# Varying a minibinder against a DUF3846 domain-containing protein

The target is a DUF3846 domain-containing protein from Actinomycetes.

Target sequence: MKVIKLSTDGTVEQLTIDDEHKLTGLQQLVGGDVQSIALTEKVDLVMHEEAKFIRGHKANPVAGRLLRHFDIPLLPGDYIAGDTVLVGVDGPDWISVPDSTAGTIEFLGFQITQKDDA

Starting binder sequence: SINQFEGFKSLEELKRLADKLKEEFYEIAEKEVGPEAFKAFVELVEVIIRAESGEEIFEGFKRLRDRITSEKEQQRFHHDLARFMYAVRKAAAQ

The two are predicted to dock like this:
Amino acid sequence: MKVIKLSTDGTVEQLTIDDEHKLTGLQQLVGGDVQSIALTEKVDLVMHEEAKFIRGHKANPVAGRLLRHFDIPLLPGDYIAGDTVLVGVDGPDWISVPDSTAGTIEFLGFQITQKDDA
Amino acid sequence: SINQFEGFKSLEELKRLADKLKEEFYEIAEKEVGPEAFKAFVELVEVIIRAESGEEIFEGFKRLRDRITSEKEQQRFHHDLARFMYAVRKAAAQ
């Protein structure tokens, strides 16, 4: 399953996780138990459920920029924290992130790199 | 703050819209997810509707997610919850 990882240092990486263990793969990429926010009818943003309580956490400016692009509200002064992962949606399942998502990221001015499988 | 359940004008707005939309999403979830995920989803939506604080919602989320023993059903629980919350947010923006 192809996903896009958004790191707190501003890097954007396309990588592959195991289709047989999708939740475990996402948990490994974000560093713990997950929460998720739908960005569109076809794309979810997955993040650590308690990212702001992790010692030394950092804001995720790329994820924040995407939420603004898709009009997903945050409380005043709030932010997305920690590394996050974009995944595609098909019915009740996570699938590979759509190619249009990469296009949106590049339109917003970020470069996407390829990474070996996670 | 817990981004998944936030972004509303008030807790009362979230509760009202969740209550309005719940039946449609119960029908979808019943057809799409396994029995553990369905039960957890329904119970969580009822926790949202009755909650007196965001902390109760987050504690309910963790407790009900942790009851699901299948990785695939936990995945589908996260998915259906995200779709429900997306619909609630869209309703709030109107």

Every structure and binding effect described here is computed from predicted complexes rather than measured.

## 1. p.Asn3Asp/p.Glu6Asp/p.Glu71Ala

In the starting binder, Asn3 hydrogen-bonds to target Asp78, Glu6 lies near the same acid, and Glu71 hydrogen-bonds to target His21 and Thr24. This variant's predicted affinity is far lower than the starting design's, and no reliable complex emerges. Adding negative charge near target Asp78 and removing Glu71's hydrogen bonds could both contribute.

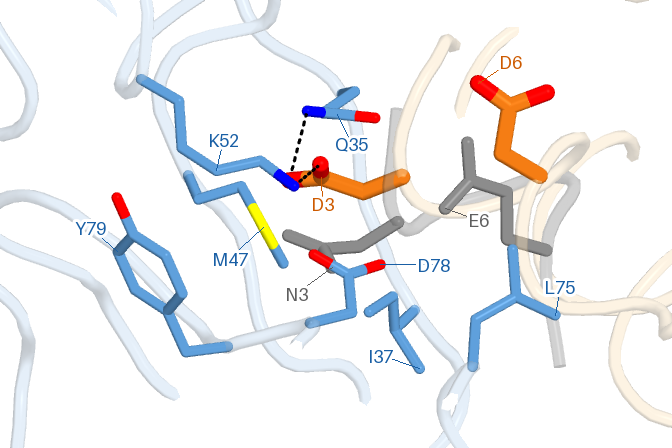
Binder p.Asn3Asp/p.Glu6Asp near target Gln35, Leu75 and Asp78, with old side chains gray, new ones orange and target residues blue. Dashes in these pictures mark polar contacts in a single prediction; the description keeps to bonds found in a majority of the models.

## 2. p.Glu71His/p.Gln74Glu/p.Tyr86Asp

Along the binder's fourth helix, Glu71 and Gln74 touch target Leu23, while Tyr86 rests on target Ala38, Thr40 and Glu41. Under these substitutions, predicted binding is much worse, with no dependable placement. Swapping a broad ring for a short acid beside target Glu41 looks unfavorable, though any of the three could be responsible.

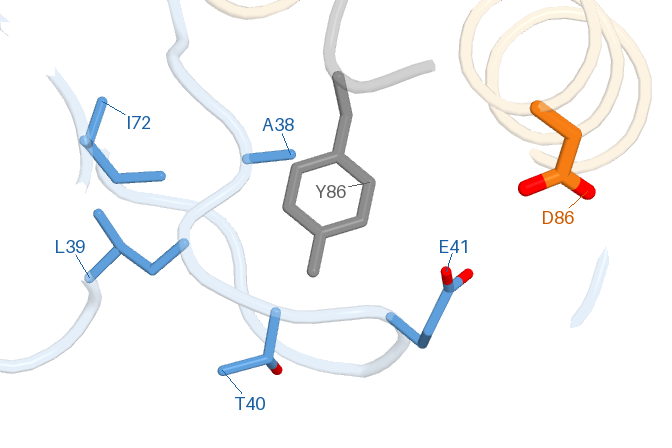
Binder p.Tyr86Asp, overlaid on the earlier pose, near target Ala38, Thr40 and Glu41.

## 3. p.Ile2Met/p.Phe61Leu/p.Glu71Arg

Binder Ile2 grazes target Gln35, and binder Phe61 brushes target Val34 and Glu49. The third substitution reverses the charge of binder Glu71. Modeling suggests that the combination greatly loosens binding, leaving the binder's position uncertain. Arginine cannot accept hydrogen bonds as glutamate does, a plausible but unisolated cause.

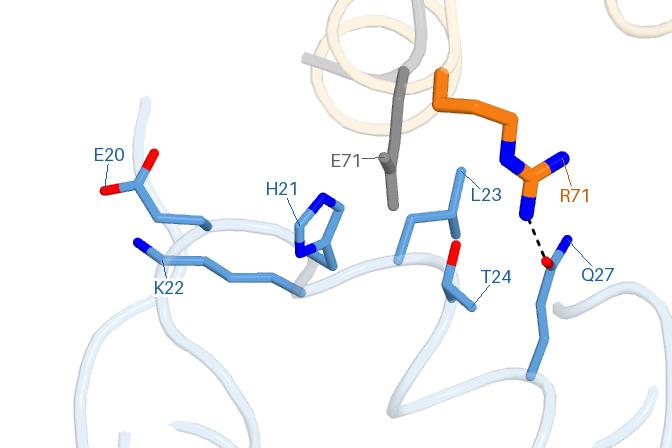
Binder p.Glu71Arg near target His21, Leu23 and Thr24.

## 4. p.Glu32Lys

Glu32, in the binder's first helix, leans against target Pro92. For predicted binding, lysine here is very harmful, and no credible pose remains. So modest a contact does not explain the loss. The charge may matter within the binder itself.

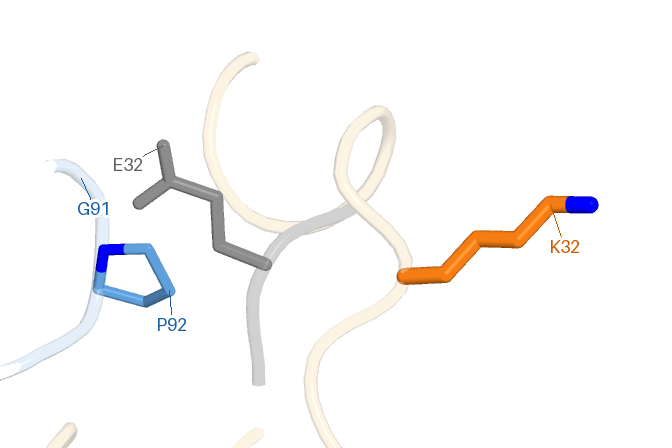
Binder p.Glu32Lys, overlaid on the earlier pose, beside target Gly91 and Pro92.

## 5. p.Arg65Gln/p.Ala82Val

Binder Arg65 forms a salt bridge with target Glu49 and touches target Asp33, while binder Ala82 sits against target Ser36. Carrying both substitutions, the binder is severely impaired in predicted binding and has no trustworthy pose. Glutamine gives up the charge pairing, and branched valine may crowd the target's strand. Their effects cannot be separated.

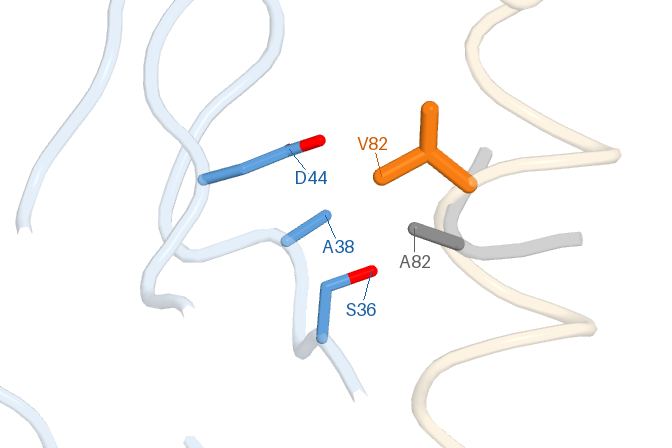
Binder p.Ala82Val, overlaid on the earlier pose, near target Ser36, Ala38 and Asp44.

## 6. p.Glu6Lys

Glu6, in the binder's N-terminal loop, touches target Leu75 and sits near the like charge of target Asp78. The variant's predicted affinity is lower than that of the running best, still the starting design.

Lysine does form a salt bridge with target Asp78, but binder Asn3 loses its hydrogen bond to that residue and its contact with target Ile80. The new pairing may cost more in loop arrangement than it returns.

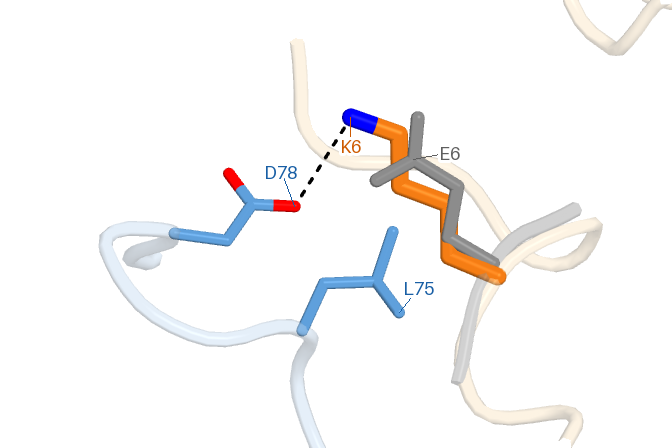
Binder p.Glu6Lys beside target Leu75 and Asp78.

## 7. p.Phe61Tyr/p.His79Arg

Binder Phe61 only skims the target from the third helix. Binder His79, in the fourth, nestles against target Val89, Pro92 and Trp94 and hydrogen-bonds to the Gly91 backbone. Under this pair, predicted binding is better, and the variant becomes the running best.

Tyr61 hydrogen-bonds to the backbone of target Val34, a job suited to its added hydroxyl. Arg79 keeps histidine's contacts and reaches target Asp44 for a salt bridge. Both seem to add a polar partner while preserving bulk, so neither can take sole credit.

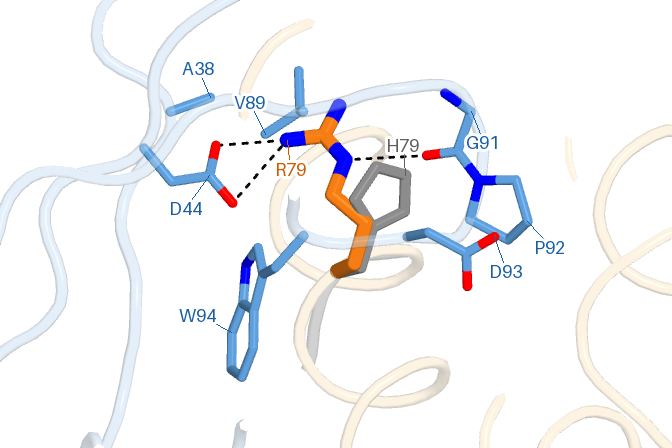
Binder p.His79Arg among target Asp44, Val89, Gly91, Pro92 and Trp94.

## 8. p.Glu71Ser

Binder Glu71 lies against target His21 and Leu23 and hydrogen-bonds to His21 and Thr24, including the latter's backbone. The prediction is that serine loosens binding sharply, with no reliable complex.

This variant isolates the position. Glutamate's reach and hydrogen-bond-accepting carboxylate seem to matter at the start of this target helix, consistent with the earlier variants containing alanine, histidine or arginine.

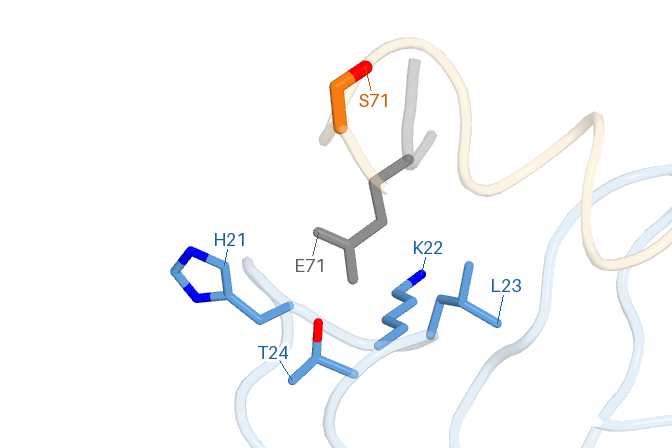
Binder p.Glu71Ser near target His21, Leu23 and Thr24.

## 9. p.Lys62Tyr

Binder Lys62 touches target Glu49 and forms a salt bridge with Glu50. For predicted binding, tyrosine is about neutral, and the running best stays.

Tyr62 merely grazes target Glu49, while binder Asn3 regains a hydrogen bond to target Asp78. The salt bridge may be worth little, or its loss may be offset.

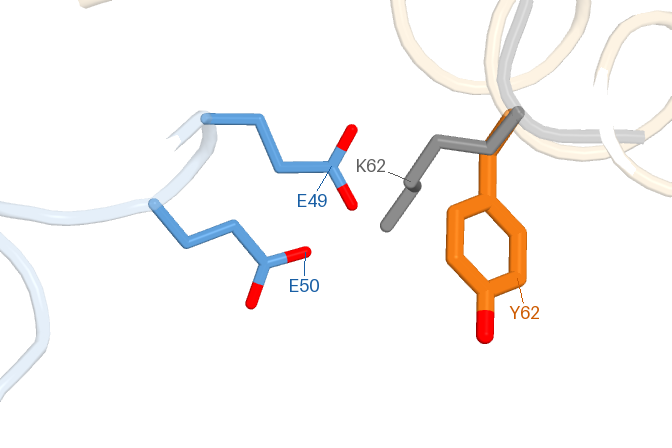
Binder p.Lys62Tyr beside target Glu49 and Glu50.

## 10. p.Glu32Ile

Here the binder glutamate that leans on target Pro92 becomes a branched hydrophobic residue. Carrying it, the binder is impaired in predicted binding relative to the running best.

Ile32 still touches target Pro92, so the contacts offer no explanation. With lysine also disfavored, the position seems to prefer its acid.

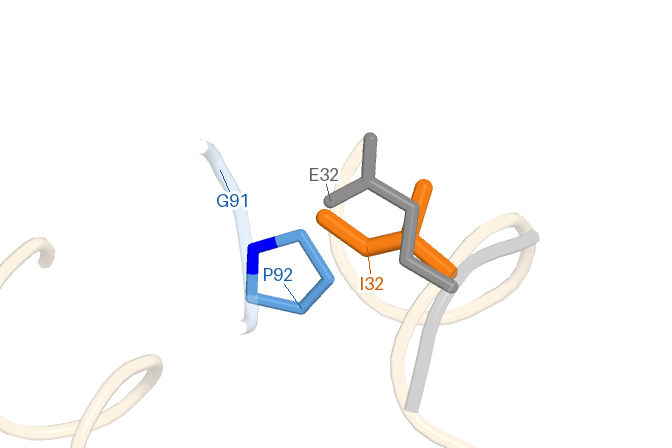
Binder p.Glu32Ile beside target Gly91 and Pro92.

## 11. p.Ser1Glu/p.Lys62Tyr/p.Arg79Glu

In the running best, binder Ser1 touches target Lys52 and hydrogen-bonds through its backbone to target Asp78 and Tyr79. Binder Lys62 and Arg79 pair with target Glu50 and Asp44, respectively. This variant's predicted affinity is lower.

The binder docks differently: Glu1 and Glu79 make no lasting contact, and Tyr62 meets the target's Arg65 and His69. Since Tyr62 alone is tolerated, suspicion falls on the new acids, each introduced near a target aspartate.

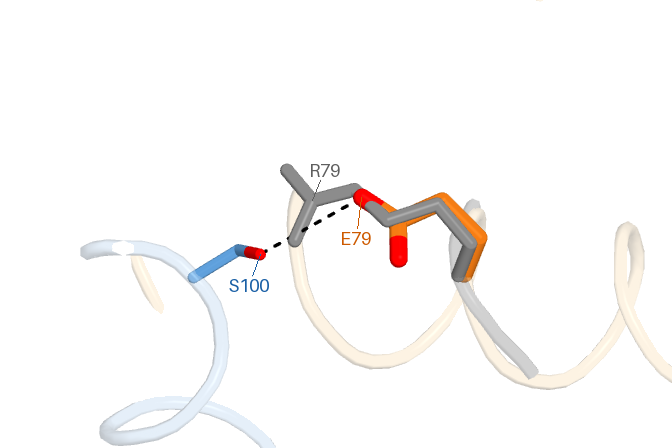
Binder p.Arg79Glu near target Ser100, with the old binder overlaid on the new pose.

## 12. p.Ile2Leu

In the running best, binder Ile2 rests against target Ile37, Leu74 and Ile80 and shares a backbone hydrogen bond with target Tyr79. Under leucine, predicted binding is better, making this the running best, with Tyr61 and Arg79 carried along.

Leu2 lies against target Gln35 and Glu49 instead. Moving the side-chain branch outward may let the N-terminus settle differently, but leaving hydrophobic partners for polar ones does not obviously explain a gain.

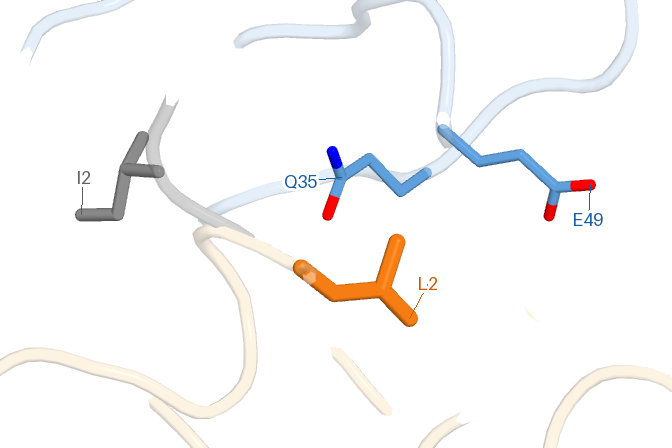
Binder p.Ile2Leu near target Gln35 and Glu49, with the old binder overlaid on the new pose.

## 13. p.Lys62Asp/p.Gln74Met/p.Arg89Tyr

Binder Lys62, Gln74 and Arg89 now touch target Glu49, Leu23 and Pro73, respectively. Modeling suggests that replacing all three loosens binding greatly, and the pose becomes unreliable. Asp62 would put an acid beside target Glu49 and Glu50, a repulsion that neutral tyrosine avoids, but the other substitutions may share the blame.

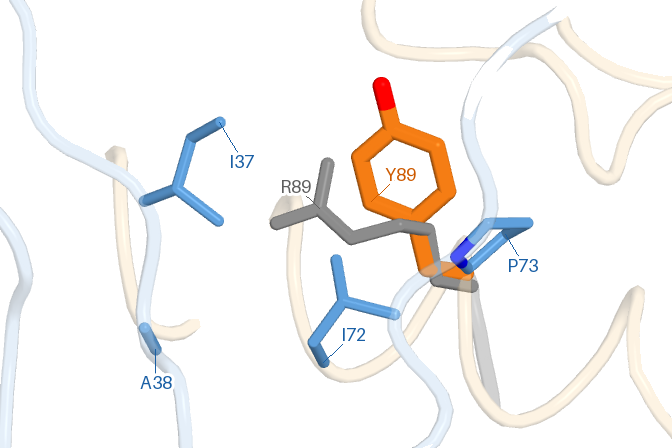
Binder p.Arg89Tyr, overlaid on the earlier pose, near target Ala38, Ile72 and Pro73.

## 14. p.Phe8Gln

Phe8, in the binder's N-terminal loop, makes only glancing contact with target Leu75. For predicted binding, glutamine is very harmful.

Gln8 finds no stable partner, and binder Gln4 loses its backbone hydrogen bond to target Gln35. The ring may help organize the loop, which would make it more important than its light contact implies.

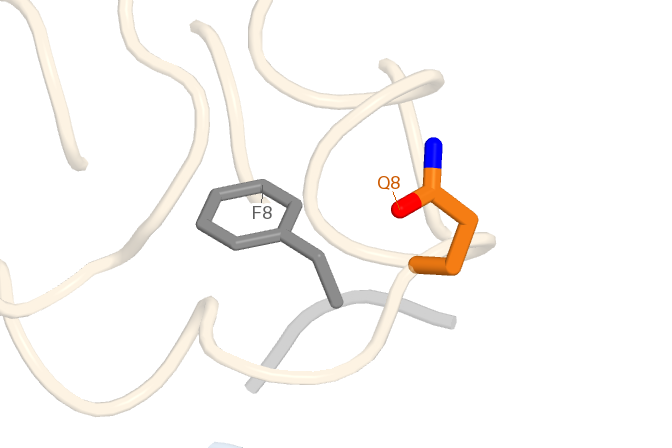
Binder p.Phe8Gln, with the old binder overlaid on the new pose and no target residue close enough to draw.

## 15. p.Arg89Tyr

This variant changes only Arg89, which meets target Pro73 late in the binder's fourth helix. Carrying tyrosine, the binder is impaired in predicted binding.

Tyr89 keeps the proline contact, but binder Glu71 loses its hydrogen bond to target His21, and binder Lys62 and Arg65 give up some packing. A rigid, uncharged ring may subtly alter how the helices sit.

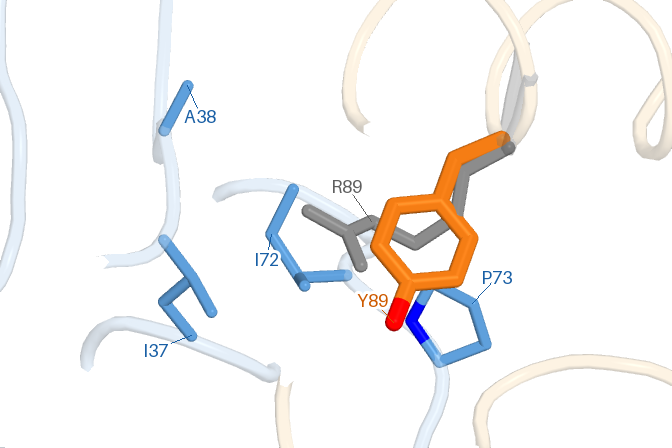
Binder p.Arg89Tyr near target Ala38, Ile72 and Pro73.

## 16. p.Glu71Asp/p.Gln75Glu/p.Arg79Lys

Binder Glu71 hydrogen-bonds to target His21 and Thr24, binder Gln75 to the backbone of target Pro92, and binder Arg79 pairs with target Asp44. With these conservative swaps, predicted affinity is lower than the running best's.

Asp71 only brushes target Leu23 and Thr24. Glu75 hydrogen-bonds to the backbone of target Leu23 instead, and Lys79 retains the hydrophobic contacts but misses target Asp44. Reach probably matters as well as charge, though no single substitution is isolated.

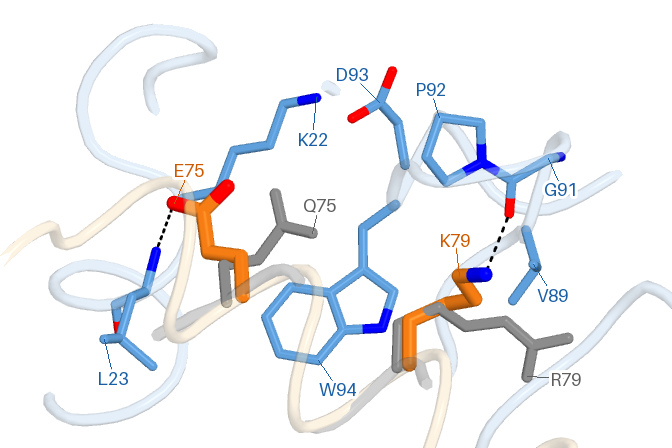
Binder p.Gln75Glu/p.Arg79Lys near target Leu23, Val89, Pro92 and Trp94.

## 17. p.Arg89Met

Binder Arg89, beside target Pro73, is exchanged for a flexible but nonpolar residue. Under methionine, predicted binding is much worse.

Met89 has no persistent target contact, and binder Gln75 loses its hydrogen bond to the backbone of target Pro92. Together with the tyrosine result, this suggests that arginine's charged, hydrogen-bonding tip is useful here.

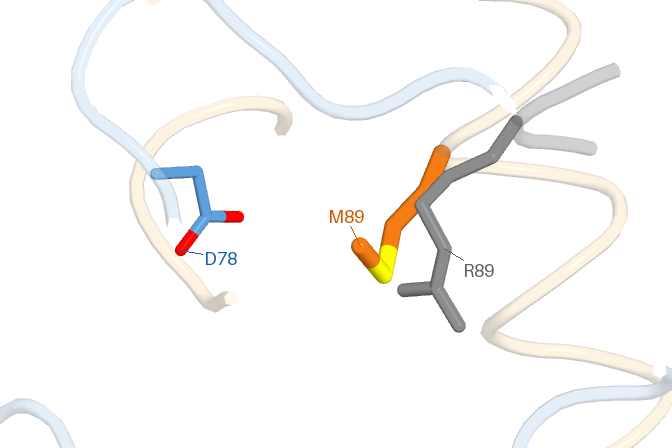
Binder p.Arg89Met near target Asp78, with the old binder overlaid on the new pose.

## 18. p.Gln4Leu/p.Gly7Ser/p.Lys9Ile

In the binder's N-terminal loop, Gln4 touches target Gln35 and hydrogen-bonds to it through the backbone. Binder Gly7 skims target Pro73 and Leu75, and binder Lys9 has no regular partner. The modeled complex suggests that these substitutions tighten binding, and the variant becomes the running best.

Leu4 rests on target Gln35 and Met47. Ser7 hydrogen-bonds to target Asp78 and pairs backbones with target Leu75, which Ile9 grazes. The unchanged binder Phe8 now settles against target Ile37, Leu67 and Ile72. The trio may seat the loop so that this ring reaches a hydrophobic patch, though individual contributions are unknown.

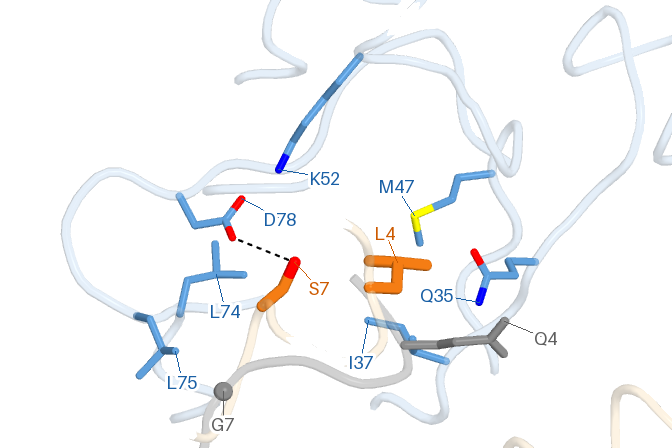
Binder p.Gln4Leu/p.Gly7Ser near target Gln35, Met47, Leu75 and Asp78.

## The resulting design

The best design overall carries p.Ile2Leu/p.Gln4Leu/p.Gly7Ser/p.Lys9Ile/p.Phe61Tyr/p.His79Arg. Its interface is modeled with confidence, and its predicted binding is far better than the starting design's.

Final binder sequence: SLNLFESFISLEELKRLADKLKEEFYEIAEKEVGPEAFKAFVELVEVIIRAESGEEIFEGYKRLRDRITSEKEQQRFHRDLARFMYAVRKAAAQ

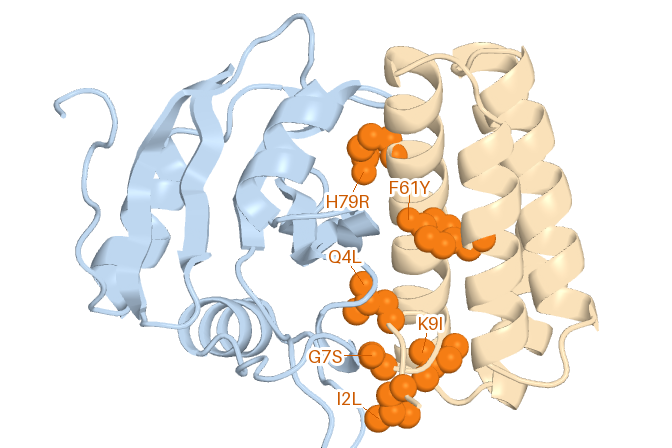
The final complex, with the target pale blue, the binder pale orange and side chains that differ from the start as orange spheres.

## What this target wants from a binder

The binder's fourth helix carries much of the interface. There the predictions favor glutamate at 71, long enough to hydrogen-bond to target His21 and Thr24, and arginine at 89, which finally bonds to the backbone of target Ala38. They also favor arginine at 79, lying across target Val89, Pro92 and Trp94 to reach Asp44, together with tyrosine at 61 for the target's Val34 backbone. Binder Arg65, Ala82 and Tyr86 are sensible to retain, although each is changed only in combination.

In the binder's N-terminal loop, the predictions favor an aromatic ring at 8 for the target's hydrophobic patch, leucine at 2, and Leu4, Ser7 and Ile9 as a set. Binder position 32 does best with glutamate, for unclear reasons, while 62 tolerates losing its charge.

The predictions discourage shortening binder Glu71, making position 8 polar or stripping the charge from 89. New acids near the target's acidic residues appear only in variants with weaker predicted binding. Yet opposite charges alone are no guarantee: binder Lys6 gains a salt bridge and still lowers predicted affinity.